# Designing an antibody Fv against a phosphopantetheine binding protein

The target is a phosphopantetheine binding protein from Pseudomonadota.

Target sequence: MNTTTVNQARDIVKKSIIDVLEIEEINNNDDFFNVGGCSLTALDVIEKINEQTGKKIPLREFLSDPTPDALAEILCDMKQ

Starting Fv, with VH and VL each numbered sequentially: VH: QVQLQESGAEVMKPGASVKISCKATGYTYPVPNIEWVKQRPGHGLEWIGEIFPSLGIIYYNEKFKGKATFTADTSSNTAYMQLSSLTSEDSAVYYCARFGRSGSYWGQGTTLTVSS VL: DIELTQSPATLSVTPGDSVSLSCRASQSVNQFLHWYQQKSHESPRLLIKYASTLESGIPSRFSGSGSGTDFTLSINSVETEDFGMYFCQQSLSIPITFGGGTKLEIK

Predicted starting complex, target first:
């Protein structure tokens, strides 16, 4: 994926979180750790996003701002 | 709106310990993470490490393991750094900071002077 | 550890000049490179985040470019309030590291 809109990135992030945590939904500003996430599932989400985008979000960036909105912005800024 | 307030300047003797506080305000929930940074004239900025209080995760720069110890009180949204076995090399300005996606926020700095 | 090398160490300029400050990483940091200004007796102030994104409230005469290992901070038409120290910082990997700084001073 060479170019991703923030909306496309956000959808990828949300779907990845939903799939890993086996939950029904997540809001754009929901904190991953408040909806049932933990450090291990954060790594699973990072890898799932990497499989779809070729972009591996650094763990500490995920831990610092663990919302679909923030993670989508990081994905849009990153180069492969 | 986000503000980090550090404790005041300290003058300490060699061999003592000191604890610097960093209170975060302007959040509606516990601050996600607090960084600690040392600055001495001629040595630039050195990252000491970071704490994620709600997650119980701490990362130390290897250079500062054994020197610095991080703790936090999430109910008061306050992070702490203890520096032990002080020497003149510990004389510096110490900042707390929050490095986040939406920006970086820095405390005002705490000047530590270690004099014999 | 990822080493950040800034050059030049000092820039002496007259207000109105345009300048570029360099930051080179010892290995790729992708876009995880940030620029700070620090004036005498003040805390660092974020100028540019993620290589090229201007922080809110920072004048548009500041801009950042680069990716991977080579990064540039540009100041178009330096103003008197711009004199001070400039640092780059990477956030890709622990330990987080800073460049040694470039001092921007009046000629």
């Amino acid at each position: 994926m060479n170019t991703t809109t923030v909306n496309q990135a956000r959808d990828i992030v949300k779907k990845s979180i939903i799939d890993v945590l086996e939950i029904e939904e997540i809001n754009n500003n929901d904190d991953f750790f408040n909806v049932g996430g933990c450090s291990l599932t954060a790594l699973d989400v990072i890898e799932k996003i990497n499989e779809q985008t070729g972009k591996k979000i650094p763990l500490r960036e995920f831990l610092s701002d663990p919302t679909p909105d923030a993670l989508a912005e990081i994905l849009c800024d990153m180069k492969q | 709106q986000v503000q980090l307030q550090e404790s005041g300047a300290e003058v300490m003797k060699p061999g003592a310990s000191v604890k610097i506080s960093c209170k975060a305000t302007g959040y509606t929930y516990p601050v996600p993470n607090i960084e600690w940074v040392k600055q001495r004239p001629g040595h630039g900025l050195e990252w000491i490490g970071e704490i994620f209080p709600s997650l119980g995760i701490i990362y130390y720069n290897e250079k500062f393991k054994g020197k610095a110890t991080f703790t936090a009180d999430t109910s008061s949204n306050t992070a702490y750094m203890q520096l032990s076995s002080l020497t003149s090399e510990d004389s510096a300005v110490y900042y707390c900071a929050r490095f986040g996606r939406s920006g970086s926020y820095w405390g005002q700095g705490t000047t530590l002077t270690v004099s014999s | 550890d990822i080493e950040l090398t800034q050059s030049p160490a000092t820039l002496s300029v007259t207000p109105g000049d345009s300048v570029s400050l360099s930051c080179r990483a010892s290995q790729s940091v992708n876009q995880f490179l940030h620029w700070y200004q620090q004036k005498s007796h003040e805390s660092p102030r974020l100028l540019i985040k993620y290589a090229s994104t201007l922080e809110s409230g920072i004048p548009s005469r500041f801009s950042g470019s680069g990716s991977g290992t080579d990064f540039t901070l540009s100041i178009n038409s330096v103003e008197t309030e711009d004199f001070g120290m400039y640092f780059c910082q990477q956030s890709l990997s622990i330990p987080i590291t800073f460049g040694g700084g470039t001092k921007l001073e009046i000629k």

Every structure and outcome here comes from computational prediction, and none has been measured in an experiment.

## CDR-L3 beside target R60

The first candidate carries VL I96→V, and it underperforms the starting design in silico. Isoleucine packs against target R60, while valine, one carbon shorter, only grazes it. VL S91 and I94 pick up contacts with the arginine, but these apparently do not make up for the lost reach. The starting design remains the incumbent.

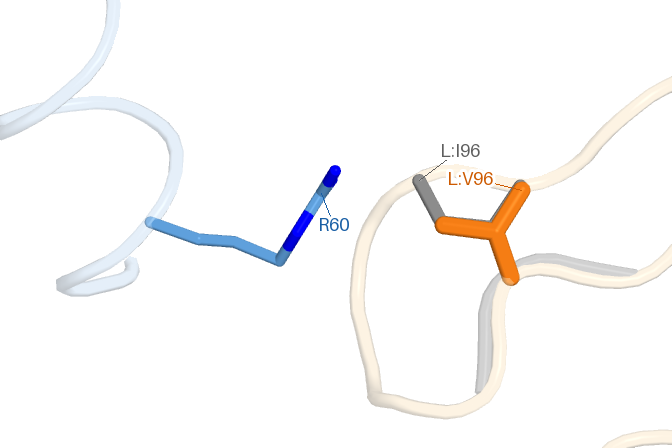
VL I96→V beside target R60, with the old side chain in gray, the new one in orange and the target in blue. Here and below, any dashes link polar atoms that lie close in one sampled model; the description keeps to bonds found in a majority of the models.

## The aromatics of CDR-H2 and CDR-L1

Pairing VH F52→Y with VL F32→L is predicted to destabilize the complex severely. In the incumbent, VH F52 rests on target L63 and S64, and VL F32 lies against target P58, E61, I74 and M78, a largely nonpolar patch. One mutation adds a hydroxyl and the other trades a flat ring for a smaller, branched side chain. The candidate has no reliable docked structure, and the blame cannot be divided between them.

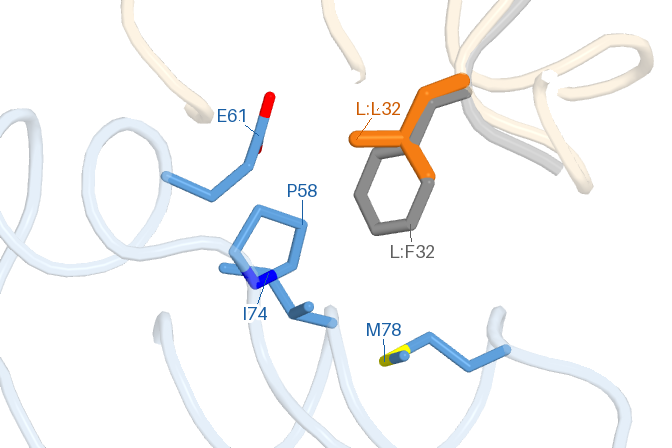
VL F32→L with target P58, E61, I74 and M78.

On its own, VL F32→Y underperforms by a wide margin in silico. The ring that covered the P58 and I74 patch is still there, yet the Fv no longer settles into a dependable position. A plausible reading is that the site has no room for the hydroxyl, or buries it without a hydrogen-bond partner.

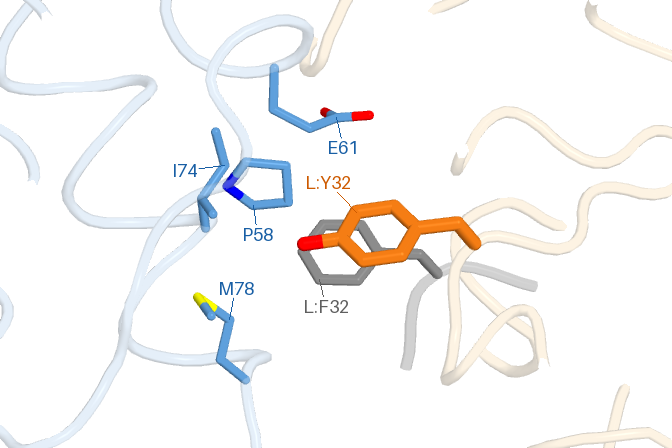
VL F32→Y with target P58, E61, I74 and M78.

## The heavy-chain loops and the light-chain edge

In CDR-H3, VH G100→L is predicted to be strongly destabilizing. The glycine only brushes target D65, and with leucine the binding arrangement becomes uncertain. Little contact need not mean spare room: glycine may let the loop approach closely, or adopt a backbone shape that leucine resists.

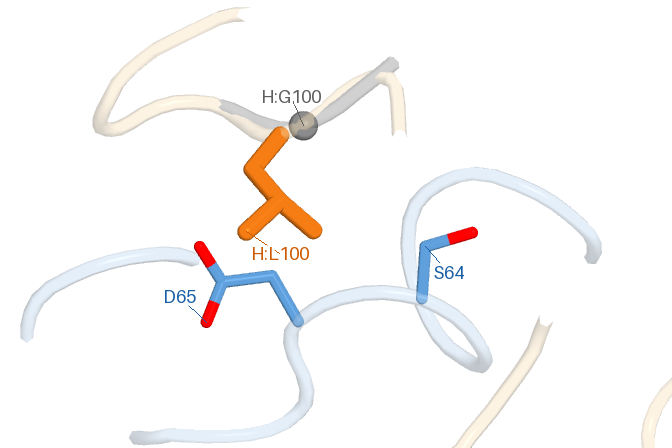
VH G100→L near target S64 and D65.

The next candidate combines VH L55→F with VL L92→Y and outperforms the incumbent in silico. At VH 55, in CDR-H2, leucine packs on target F33, and phenylalanine keeps that contact while extending to L63. At VL 92, in CDR-L3, tyrosine lies against target P58 as leucine did. Elsewhere, VH F52 gains packing on target R60, and VL N30 on target M78.

Broader rings plausibly cover these hydrophobic surfaces better, though neither mutation is tested alone. Both are carried forward in the new incumbent.

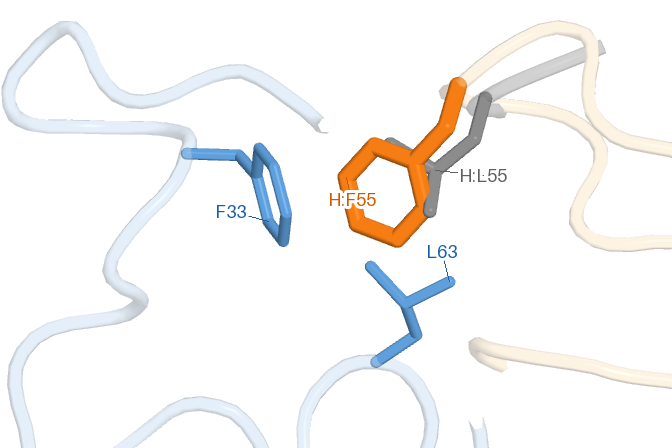
VH L55→F with target F33 and L63.

## CDR-H1, CDR-L1 and CDR-L3 along the target's surface

With VH N33→D and VL N30→D together, the Fv falls far short of the incumbent in silico. VH N33 packs on target S64, whereas aspartate hydrogen-bonds to it and forms a salt bridge with R60. At VL 30, aspartate keeps the packing on target M78 and the hydrogen bond to the K79 backbone, but no longer packs on K79. VH F52 also loses touch with R60.

The new salt bridge looks attractive, but VH E35 and E50 already pair with that arginine, so another acid may crowd like charges together. Either mutation could be responsible.

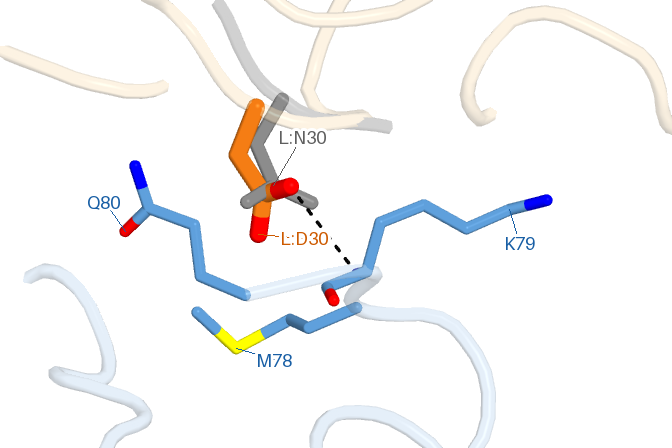
VL N30→D with target M78, K79 and Q80.

A large predicted destabilization follows from VL F32→V. Valine is hydrophobic but probably too short to span the surface from target P58 to I74 and M78, and no convincing complex emerges. Together with the tyrosine result, this suggests that the site selects for shape as well as greasiness.

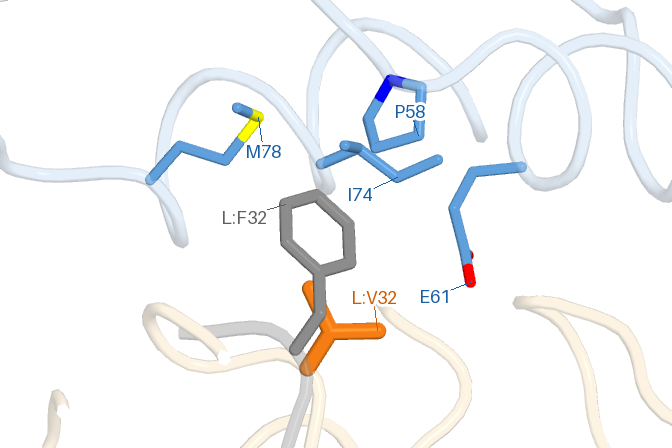
VL F32→V with target P58, E61, I74 and M78.

VL S91→D also underperforms badly in silico. Serine hydrogen-bonds to target E61. Aspartate gains a salt bridge with the neighboring R60 but gives up that hydrogen bond and puts a negative charge close to E61. Where opposite charges sit side by side on a target, courting one can mean repelling the other, which is the likely cost here.

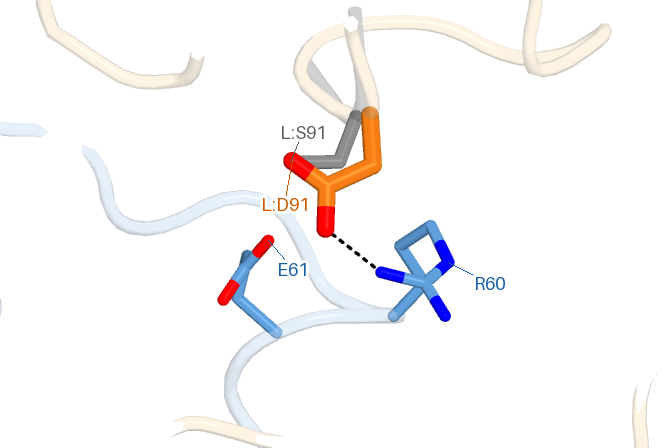
VL S91→D with target R60 and E61.

Combining VH N33→L with VL S91→T is predicted to destabilize the complex substantially. The local contacts barely change: leucine still packs on target S64, and threonine still hydrogen-bonds to E61. Nearby, VH R98 gains a hydrogen bond to S64, while VH F52 loses its packing on S64 and VH F55 its packing on L63. The added bulk may nudge CDR-H2 out of place, but neither mutation can be singled out.

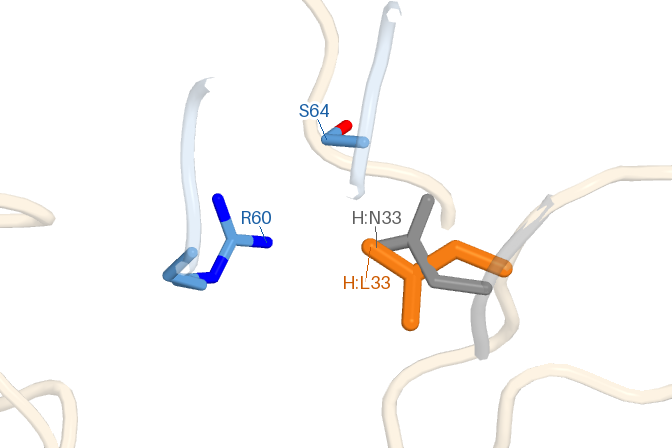
VH N33→L with target R60 and S64.

## Around target S64 and D65

Mutating VH R98→N gives a candidate that underperforms in silico. The CDR-H3 arginine forms a salt bridge with target D65 and a hydrogen bond to the S64 backbone, while the shorter, neutral asparagine makes no lasting contact. VH R101 also loses its backbone hydrogen bond to D65, and VH F52 its packing on S64. New packing on target I74 and K79 does not compensate, which suggests that R98 helps seat its neighbors too.

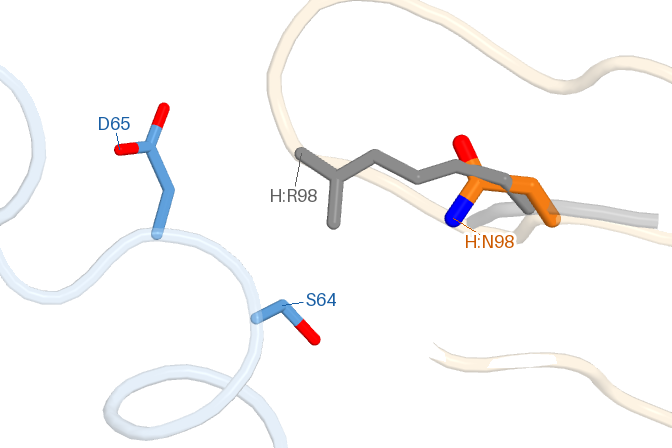
VH R98→N with target S64 and D65.

VH N33→E, made alone, is predicted to be sharply destabilizing. Packing on target S64 gives way to a hydrogen bond, and VH R98 gains one to the same serine, so the contacts do not explain the drop. Every candidate that changes VH N33 does much worse, and this one isolates the position. A compact, neutral side chain may simply fit best so near the acidic VH E35 and E50.

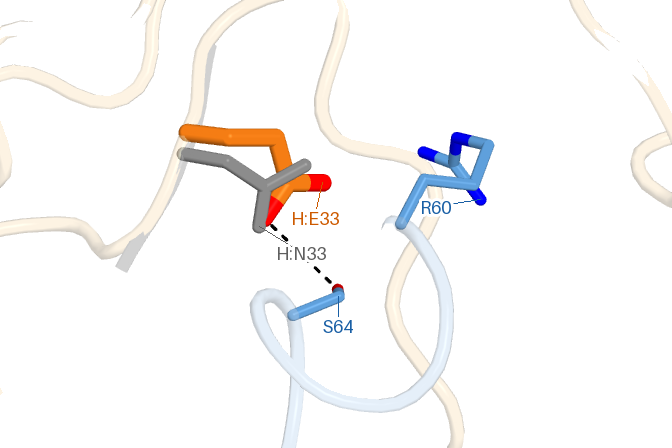
VH N33→E with target R60 and S64.

## The light chain over target P58

The pair VL F32→Y and VL I94→L underperforms heavily in silico. In the incumbent, VL I94 only skims target R60, while VL F32 covers the P58 and I74 patch. The candidate cannot be placed on the target with confidence. Since the tyrosine had the same effect in the starting design, this says little about leucine at VL 94.

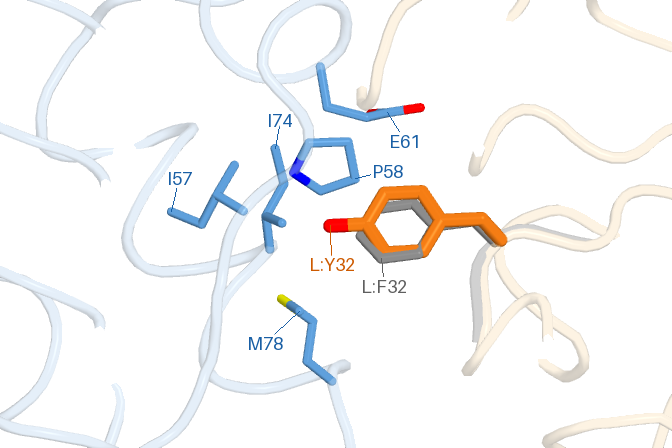
VL F32→Y, laid onto the earlier design's pose, with target I57, P58, E61, I74 and M78.

Applied alone to the current incumbent, VL F32→Y is again predicted to destabilize the complex greatly. The phenylalanine's packing is once more replaced by an uncertain pose. The hydroxyl is therefore enough to cause the loss, and the aromatics at VH 55 and VL 92 do not rescue it.

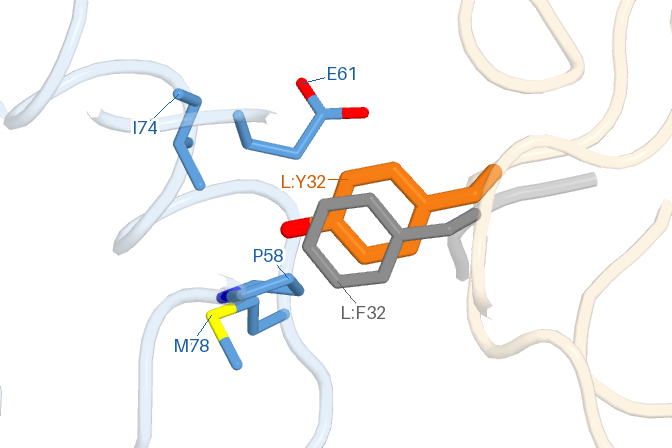
VL F32→Y with target P58, E61, I74 and M78.

## The pocket around target R60

A candidate with VH E35→Y and VH E50→Q trails the incumbent by a long way in silico. Each glutamate forms a salt bridge with target R60, and without them the Fv finds no well-defined position. Glutamine keeps the size but drops the charge, and tyrosine adds bulk as well. Their separate costs are unknown, but the arginine probably needs this acidic welcome.

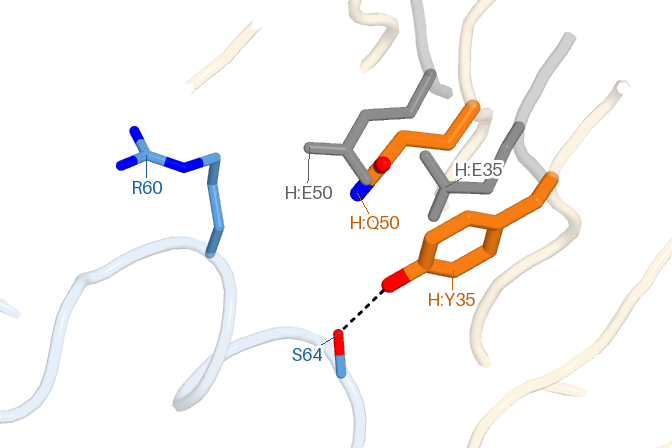
VH E35→Y and VH E50→Q with target R60 and S64.

Introducing VH E35→W alongside VL I96→W is predicted to be deeply destabilizing. The original residues meet target R60 from opposite chains, one through charge and the other through packing. Tryptophan can stack against arginine, but this pair removes an acid and probably overfills the space. There is no trustworthy structure to show which matters more.

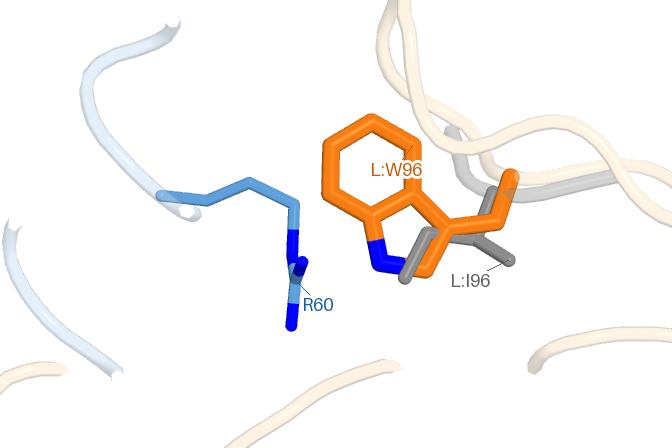
VL I96→W, laid onto the earlier design's pose, with target R60.

With VH F99→E and VL I96→R, the Fv greatly underperforms in silico. Glutamate at VH 99 stays as marginal to target R60 and S64 as phenylalanine was. Arginine at VL 96 still packs on R60 but brings a positive charge up against it, and a new backbone hydrogen bond from VH S102 to target D65 does not offset the damage. Repulsion is a likely contributor, although losing the VH F99 ring could also matter.

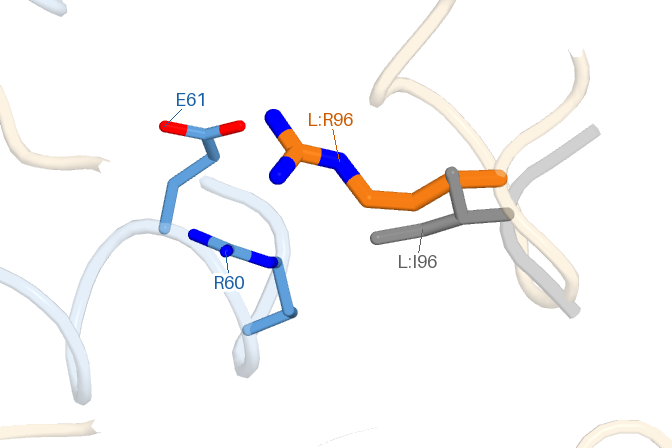
VL I96→R with target R60 and E61.

## CDR-H3 against target E73 and I74

VH R101→Y is predicted to stabilize the complex relative to the incumbent. Arginine packs on target D65 and E73, forms a salt bridge with E73 and hydrogen-bonds to D65 through its backbone. Tyrosine gives up the salt bridge, keeps the rest and adds packing on I74. VH P32 now touches target S64, and VH F55 reaches P66.

Salt bridges near solvent often contribute little, so a ring covering the hydrophobic I74 may be the better trade. The mutation is kept.

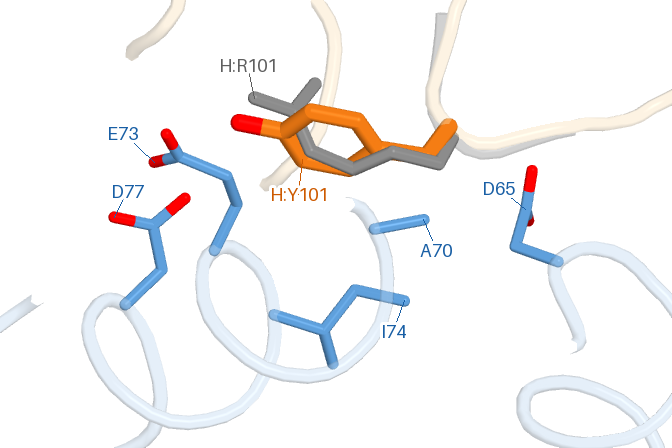
VH R101→Y with target D65, A70, E73, I74 and D77.

## The whole interface

The best design carries VH L55→F, VH R101→Y and VL L92→Y. It far outperforms the starting Fv in silico, and its interface is predicted with confidence.

Final sequence: VH: QVQLQESGAEVMKPGASVKISCKATGYTYPVPNIEWVKQRPGHGLEWIGEIFPSFGIIYYNEKFKGKATFTADTSSNTAYMQLSSLTSEDSAVYYCARFGYSGSYWGQGTTLTVSS VL: DIELTQSPATLSVTPGDSVSLSCRASQSVNQFLHWYQQKSHESPRLLIKYASTLESGIPSRFSGSGSGTDFTLSINSVETEDFGMYFCQQSYSIPITFGGGTKLEIK

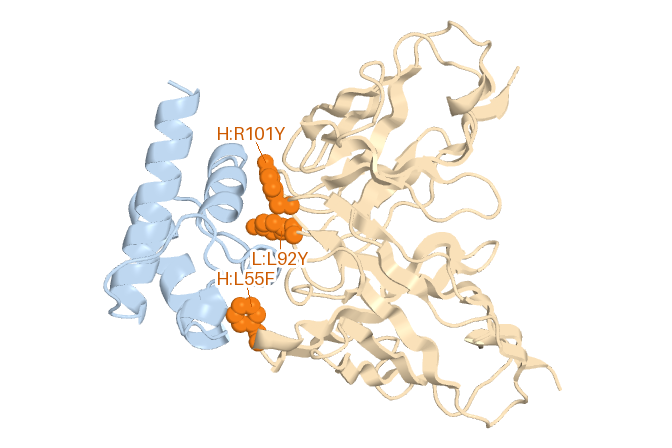
The final complex, with the target in pale blue, the Fv in pale orange and the side chains that differ from the start as orange spheres.

## What this target wants

The predictions favor a charged core around the helical stretch from target R60 to S64 and the adjoining D65. Target R60 is best met by the acids VH E35 and E50, with isoleucine at VL 96 packing beside it. Target E61 takes neutral hydrogen-bond donors, VL S91 and Y50, and target D65 pairs with the long, positive VH R98. Nearby, asparagine at VH 33 and glycine at VH 100 are preferred to the replacements tried.

Around that core, the models favor aromatic rings. VL F32 on target P58, I74 and M78 tolerates neither tyrosine nor valine. VH F52 covers target L63 and S64, and VH Y101 lies across E73 and I74. VH F55 on target F33 and L63, and VL Y92 on target P58, are supported as a pair.

The changes to avoid, by these predictions, are removing the acids that hold target R60, crowding it with bulky or positive side chains, and adding acids at VH 33 or VL 91. A new salt bridge does not guarantee a better design here, and giving one up for broader packing can improve predicted binding.